User: The target is a bacterial NADPH-dependent FMN reductase: MKRVLAFGASSSKASINRTFAIYAANAMEDVEVEIIDLNDFEMPIFSVDRETENGIHPLAHRFKEHIKAADGILISFAEHNAAYSAAYKNIYDWASRIEKSFFYDKPLCLLATSPGARGGSRVLDIAFNAYSFANKNVVTRFSLPSFYENFKEGEGIVNFELKVGFFVELEKFKAAL

The starting design is a 67-residue minibinder: SIGAVDAAARGEEPTVDDMVTLLRMADRIDEMPGFSPAQREAFRRFVEEVLRQASPDDVREAYRRKR

Predicted structure:
């Protein structure tokens, strides 16, 4: 059975991106899902000085072990100031020091959502452009605008056109596992 | 991508890859969670419309690649 690592790229316990990532991961049949919480990977802000003096933080290694164990990675990005959340960026900065390949050319499902009409599209574009350049496998993306209007607990995505768009991308990701 | 839905809304030709994905989804639509019966019917009609806008050669290729 294929394994999918899924998480919301946010440190908030009430994160809508955590909710969306869990929904997306559980919408796939016949996959083993592992959900992680970025709060378990809290590290001092990355600095070359910290790396030089203390080596790569142990939690960065723990994070990369989750990626290595997975057959595919599913991330829903919180957008903070048109970019990644600080929690995600810091984990990425530390973990990127371990080796050149971050995702090991595994399939990536990139998601984002927000309360507004942009649906986190700016952070999603940053991630898509960066990871598609570096990753030789399938990289999908989907933005869910207006989370509180388009997503209902227990039902998921309620708008027909958004739901079809979401499942088209999720199916492309699943097929690449 | 959301591109297949957007392209159909603008009357643009779908890619073969998009059609393969839609056809595979259509085969499983009754098993997919979160679709009401009305939405499953709407999805089937959407797939038919997408195929109608594609060239016959692309449709044949999509069916071949689907299985």
């Amino acid at each position: 059975m294929k394994r999918v690592l899924a998480f919301g790229a946010s440190s908030s316990k009430a994160s809508i991106n955590r909710t969306f990532a869990i929904y997306a991961a559980n919408a796939m049949e016949d996959v083993e899902v592992e959900i992680i919480d970025l709060n378990d990977f809290e590290m001092p802000i990355f600095s070359v000085d910290r790396e030089t003096e203390n080596g790569i933080h142990p939690l960065a290694h723990r994070f990369k072990e989750h990626i290595k164990a997975a057959d595919g990675i599913l991330i829903s990005f919180a957008e903070h100031n048109a970019a990644y959340s600080a929690a995600y960026k810091n984990i990425y900065d530390w973990a990127s020091r371990i080796e050149k390949s971050f995702f090991y050319d595994k399939p990536l499902c990139l998601l984002a959502t927000s309360p507004g009409a942009r649906g986190g599209s700016r952070v999603l574009d940053i991630a898509f452009n960066a990871y598609s350049f570096a990753n030789k496998n399938v990289v999908t993306r989907f933005s869910l605008p207006s989370f509180y209007e388009n997503f209902k607990e227990g039902e998921g995505i309620v708008n027909f056109e958004l739901k079809v768009g979401f499942f088209v991308e999720l199916e492309k990701f699943k097929a690449a596992l | 991508s959301i591109g297949a839905v957007d392209a159909a809304a603008r009357g643009e030709e779908p890619t073969v890859d998009d059609m393969v994905t839609l056809l595979r989804m259509a085969d499983r639509i009754d098993e997919m969670p979160g679709f009401s019966p009305a939405q499953r019917e709407a999805f089937r009609r959407f797939v038919e419309e997408v195929l109608r806008q594609a060239s016959p050669d692309d449709v044949r290729e999509a069916y071949r690649r689907k299985r």

Where do they meet?

Advisor: Mostly along a target helix that presents hydrophobic Phe160, Val164, Phe167 and Val168 among charged residues. The binder covers it with its second and third helices, the loop between them and a little of its first helix. The structures are computed, and each binding change is a model's assessment of the interface, with nothing measured.

User: Is M25V likely to reinforce the interaction?

Advisor: No, it is predicted to undermine it badly. Met25, in the binder's second helix, lies against the target's Phe167, Val168 and Glu171. With valine, the binder cannot be placed reliably. A short, branched side chain probably lacks methionine's reach, and it also suits a helix less well. The start remains the running best.

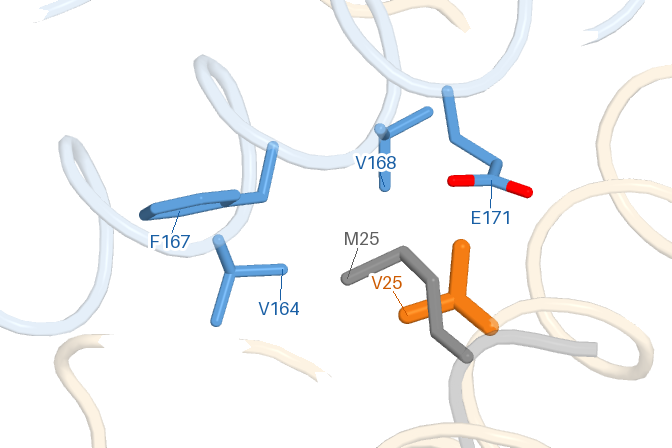
M25V beside target Val164, Phe167, Val168 and Glu171, with the old side chain gray, the new one orange and the target's residues blue. In every panel, a dashed line is a polar contact in that particular model; the text counts only contacts that most of the models share.

User: Identify the impact of F43H on binding strength.

Advisor: Predicted binding strength falls sharply, so the mutation is dropped. Phe43, in the binder's third helix, rests on the target's Phe160 and Val164. Histidine keeps a ring but is smaller and more polar, probably a poor match for that greasy surface. The mutant has no dependable pose from which to read new contacts.

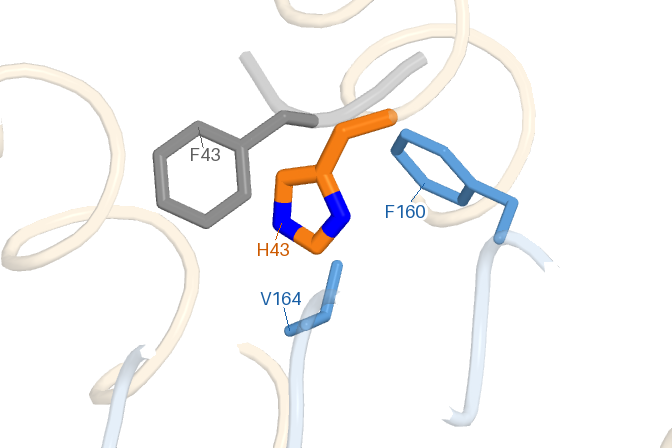
F43H with target Phe160 and Val164.

User: Would I regret ordering S1Y+F43T, binding-wise?

Advisor: Probably; modelled binding gets much worse, and neither mutation is kept. The binder's N-terminal Ser1 has no consistent target contact, whereas threonine at 43 removes the ring covering target Phe160 and Val164. That loss is the likelier cause, but the mutations come together and the mutant's placement is uncertain.

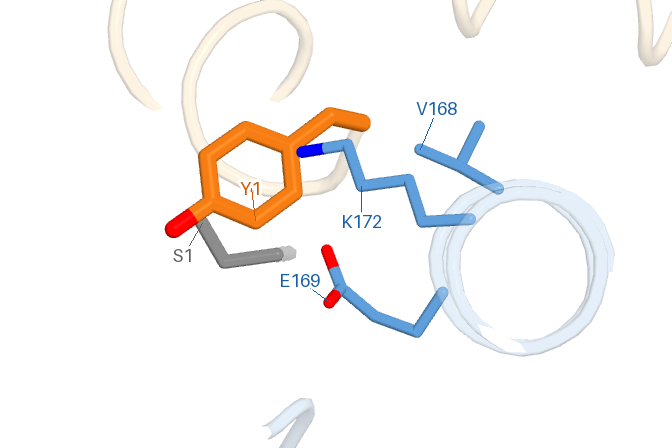
S1Y laid onto the earlier design's pose, with target Val168, Glu169 and Lys172.

User: What's the verdict on Q39Y?

Advisor: Unfavourable, with far weaker predicted binding. Gln39, in the binder's third helix, sits against target Phe160 and hydrogen-bonds to Lys163 and the backbone of Val158. A bulky, rigid tyrosine may be unable to reproduce those bonds, though there is no trustworthy pose to confirm it. The start is still the running best.

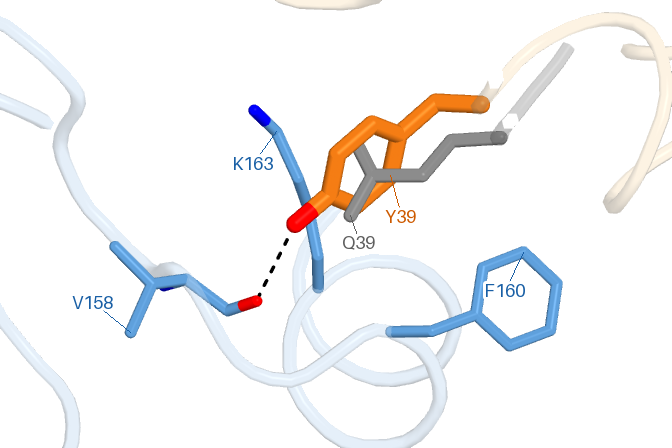
Q39Y with target Val158, Phe160 and Lys163.

User: Does A42R weaken or strengthen the binder's grip?

Advisor: It strengthens the predicted grip. Ala42, in the binder's third helix, touches target Phe160. Arginine preserves that contact and reaches the target's Glu161 to form a salt bridge. A long side chain with a positive tip plausibly suits this boundary between hydrophobic and acidic surface. A42R becomes the running best.

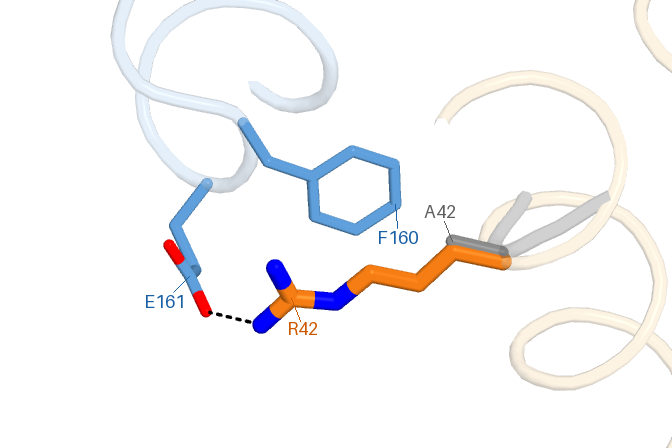
A42R with target Phe160 and Glu161.

User: Describe how the M25S+M32Q mutant binds compared with the running best.

Advisor: It is expected to bind much more weakly and is set aside. The binder's Met25 and Met32, the latter in the loop after the second helix, both contact target Phe167, and Met25 also covers Val168 and Glu171. With serine and glutamine, no convincing complex emerges. Polar replacements probably strip away hydrophobic cover, but their separate effects are unknown.

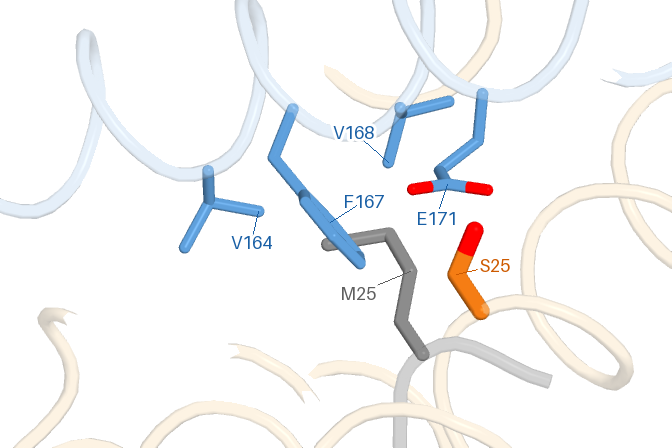
M25S with target Val164, Phe167, Val168 and Glu171.

User: Is the interaction likely to be reinforced by R10G+Q39E?

Advisor: Yes, the prediction is a stronger interaction. Binder position 10 lies in a loop and has no lasting target contact as arginine or glycine. At 39, glutamate stays against target Phe160, gives up the hydrogen bond to the Val158 backbone and turns the one with Lys163 into a salt bridge.

Elsewhere, binder Ile2 meets target Val168, binder Thr21 meets target Lys172, and binder Asp18 comes near the similarly charged target Glu169. The salt bridge is an attractive explanation, but glycine could also let the loop settle differently, so neither earns sole credit. Both join A42R in the running best.

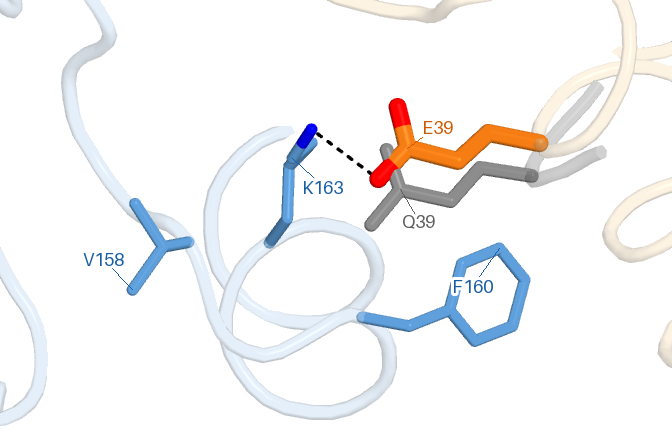
Q39E with target Val158, Phe160 and Lys163.

User: What impact does E39N have on binding strength?

Advisor: Computed binding strength decreases. The binder's Glu39 leans on target Phe160 and pairs with Lys163, while the shorter, neutral asparagine only grazes them. Binder Phe46 gains contact with target Phe160, apparently without making up the difference. Reach, charge or both seem to matter, and Glu39 stays.

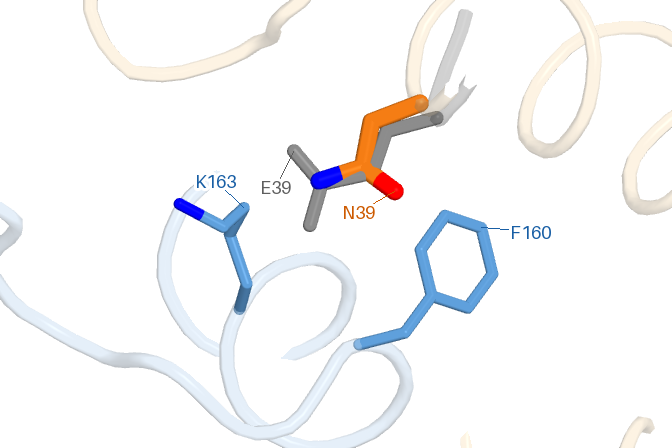
E39N with target Phe160 and Lys163.

User: Would I regret ordering M25V on this running best?

Advisor: Probably; predicted binding is again far worse. This time the contacts can be read: binder Val25 still touches target Val168 and Glu171 but misses Phe167. The binder's Ile2 and Leu22 also lose target Val168. Among other adjustments, binder Arg24 and Pro33 meet target Glu171 and Ala27 respectively, and binder Glu31 approaches the like-charged target Glu29. This supports the idea that methionine's reach matters, and Met25 is retained.

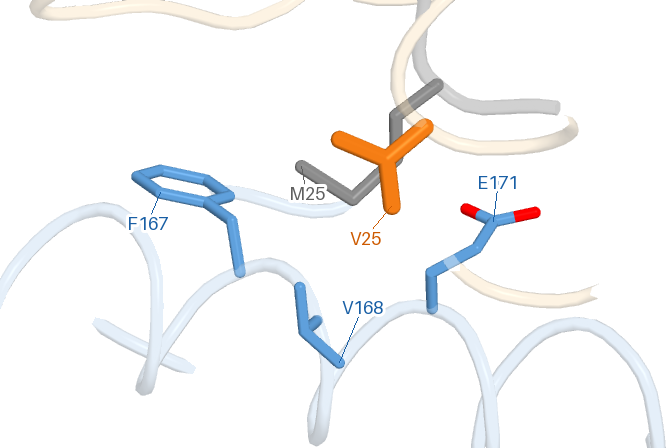
M25V with target Phe167, Val168 and Glu171.

User: What's the verdict on D18Y?

Advisor: Neutral, with predicted binding about the same. Asp18, in the binder's second helix, forms a salt bridge with target Lys172 but sits near the negative Glu169. Tyrosine trades both for contact with target Val168, which binder Leu22 loses, while binder Glu39 settles against target Lys163. The gains and losses may cancel. The running best keeps Asp18.

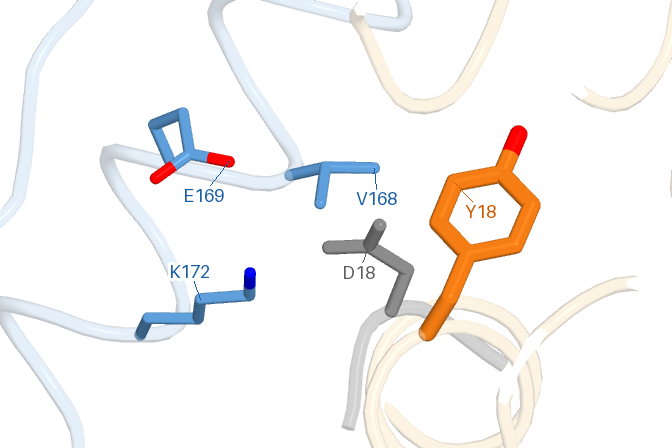
D18Y with target Val168, Glu169 and Lys172.

User: Tell me whether D17E+F35Y weakens or strengthens the grip.

Advisor: It greatly weakens the modelled grip, so neither mutation carries forward. In the binder's second helix, Asp17 only brushes target Lys172, and glutamate makes fuller contact. In the binder's loop, Tyr35 lies against target Lys163 and Phe167, as Phe35 does. Binder Glu39 loses its packing against target Phe160, and binder Asp18 is no longer near target Glu169.

These contacts don't explain so large a drop. Burying tyrosine's hydroxyl could be costly, but this pair doesn't isolate that effect.

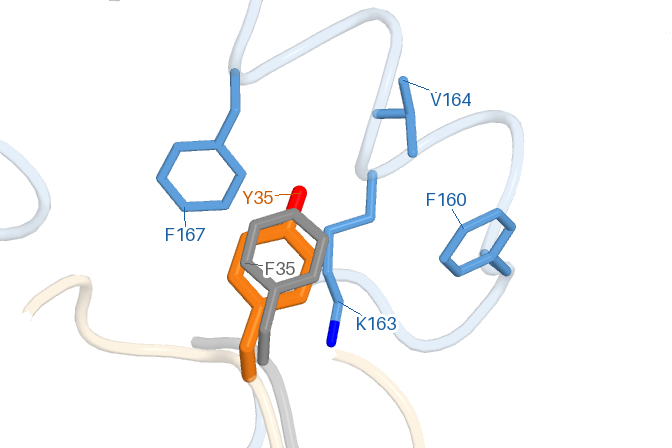
F35Y with target Phe160, Lys163, Val164 and Phe167.

User: How does P33K+F43M bind compared with the running best?

Advisor: It is predicted to bind about as well. The binder's loop residue Pro33 skims target Ala27, Glu29 and Phe167. Lysine there rests against Ala27 and Glu29, hydrogen-bonds to the backbone of target Asn26, and uses its own backbone to bond with Glu29. Binder Met43 keeps phenylalanine's contacts with target Phe160 and Val164. Binder Phe46 gains target Phe160, while binder Thr21 loses target Lys172.

Methionine may be large and hydrophobic enough to stand in at 43, or Lys33 may be offsetting a loss. The running best is unchanged.

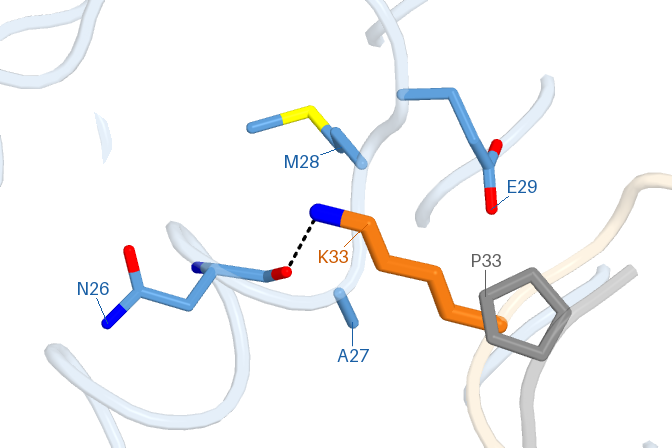
P33K with target Asn26, Ala27, Met28 and Glu29.

User: Is D18T likely to reinforce the interaction?

Advisor: No, it is expected to leave it much as it is. Threonine replaces binder Asp18's salt bridge to target Lys172 with a hydrogen bond and removes the negative charge near target Glu169. Binder Ile2 also slips off target Val168. Less attraction may be balanced by less repulsion, as with tyrosine here. Asp18 stays.

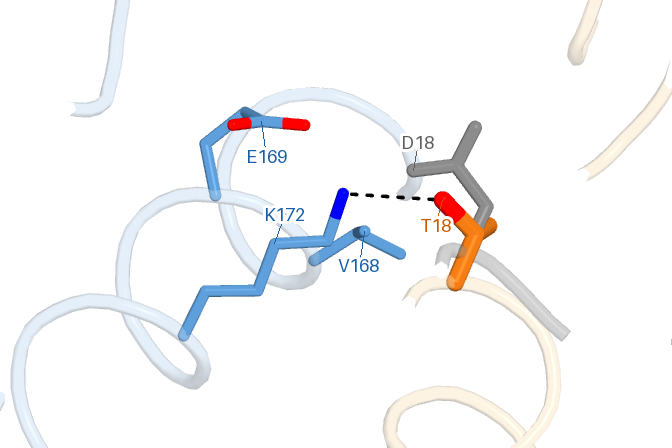
D18T with target Val168, Glu169 and Lys172.

User: Identify the impact of F35M+F43D on binding strength.

Advisor: Predicted binding strength drops steeply, and the pair is discarded. The binder's Met35 loses phenylalanine's hold on target Lys163 and Phe167 and makes only glancing contact with Val158. Binder Asp43 keeps target Phe160 but loses Val164. The whole binder shifts, with its Leu22 moving from target Val168 to Phe160 and its Thr21 from target Lys172 to Phe167. Removing both rings and putting a charge on hydrophobic surface probably disrupts the core of the interface, though the blame can't be divided.

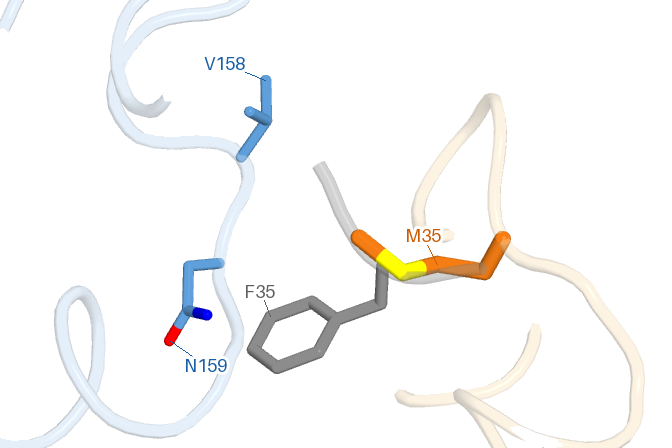
F35M with target Val158 and Asn159, the old binder laid onto the new pose.

User: Is D6F something I'd regret ordering?

Advisor: No, it improves predicted binding. Asp6, in the binder's first helix, has no persistent target contact, and phenylalanine only just reaches target Val168. The larger changes are nearby. Binder Ala8 settles against target Phe142 and forms a backbone-to-backbone hydrogen bond with Ser143, both in a target strand. The backbone of binder Ser1 bonds to target Glu161, while binder Ile2 leaves target Val168.

The benefit therefore looks indirect, perhaps through a repositioning of the binder's N-terminal segment. D6F enters the running best.

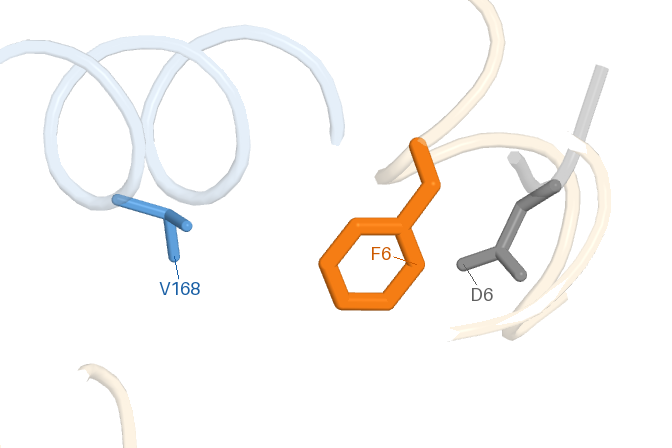
D6F with target Val168, the old binder laid onto the new pose.

User: What's the verdict on R42L?

Advisor: Neutral, as computed binding is essentially unchanged. In this running best, binder Arg42 touches target Phe160 but no longer shows its salt bridge to Glu161. Leucine supplies the same Phe160 contact, which may be all the position now contributes. The earlier gain over alanine could thus owe something to size as well as charge. Arg42 is kept.

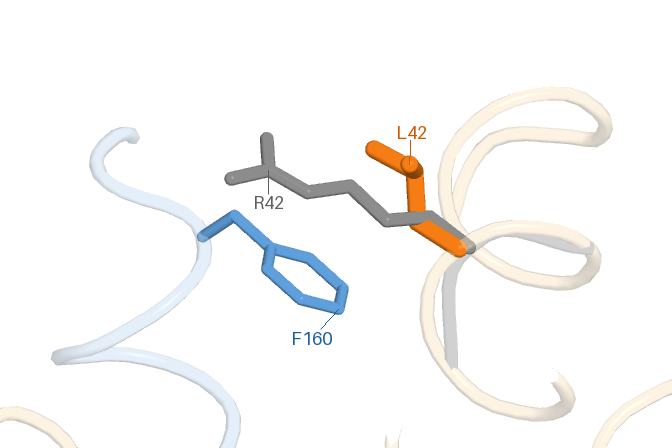
R42L with target Phe160.

User: Which design is best overall?

Advisor: The one carrying D6F+R10G+Q39E+A42R. It is predicted to bind far better than the start, and its interface is modelled with confidence. Its sequence is: SIGAVFAAAGGEEPTVDDMVTLLRMADRIDEMPGFSPAERERFRRFVEEVLRQASPDDVREAYRRKR

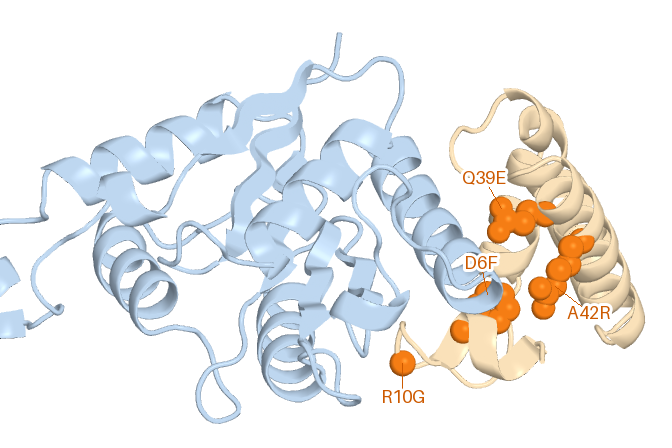
The whole final complex, with the target pale blue, the binder pale orange and the side chains that differ from the start as orange spheres.

User: What does this target want from a binder?

Advisor: The predictions favour large hydrophobic side chains over the target's Phe160, Val164, Phe167 and Val168. On the binder, that means a long methionine at 25 reaching target Phe167, and phenylalanine at 43, where methionine is tolerated at least alongside P33K. Binder Met32 and Phe35 also cover target Phe167 and look worth preserving, although they change only in paired mutations.

Around that core, the predictions favour glutamate at binder position 39, facing target Lys163, with Gly10 accompanying it. Arginine or leucine serves at 42, against target Phe160. Phenylalanine at binder position 6 is favoured too, apparently by helping nearby residues engage the target's strand. Binder position 18 is permissive, accepting aspartate, tyrosine or threonine.

The predictions argue against shortening binder Met25, putting polar or charged residues at 43, and using tyrosine or asparagine at 39. Even the conservative-looking F35Y deserves caution, given how it fares alongside D17E.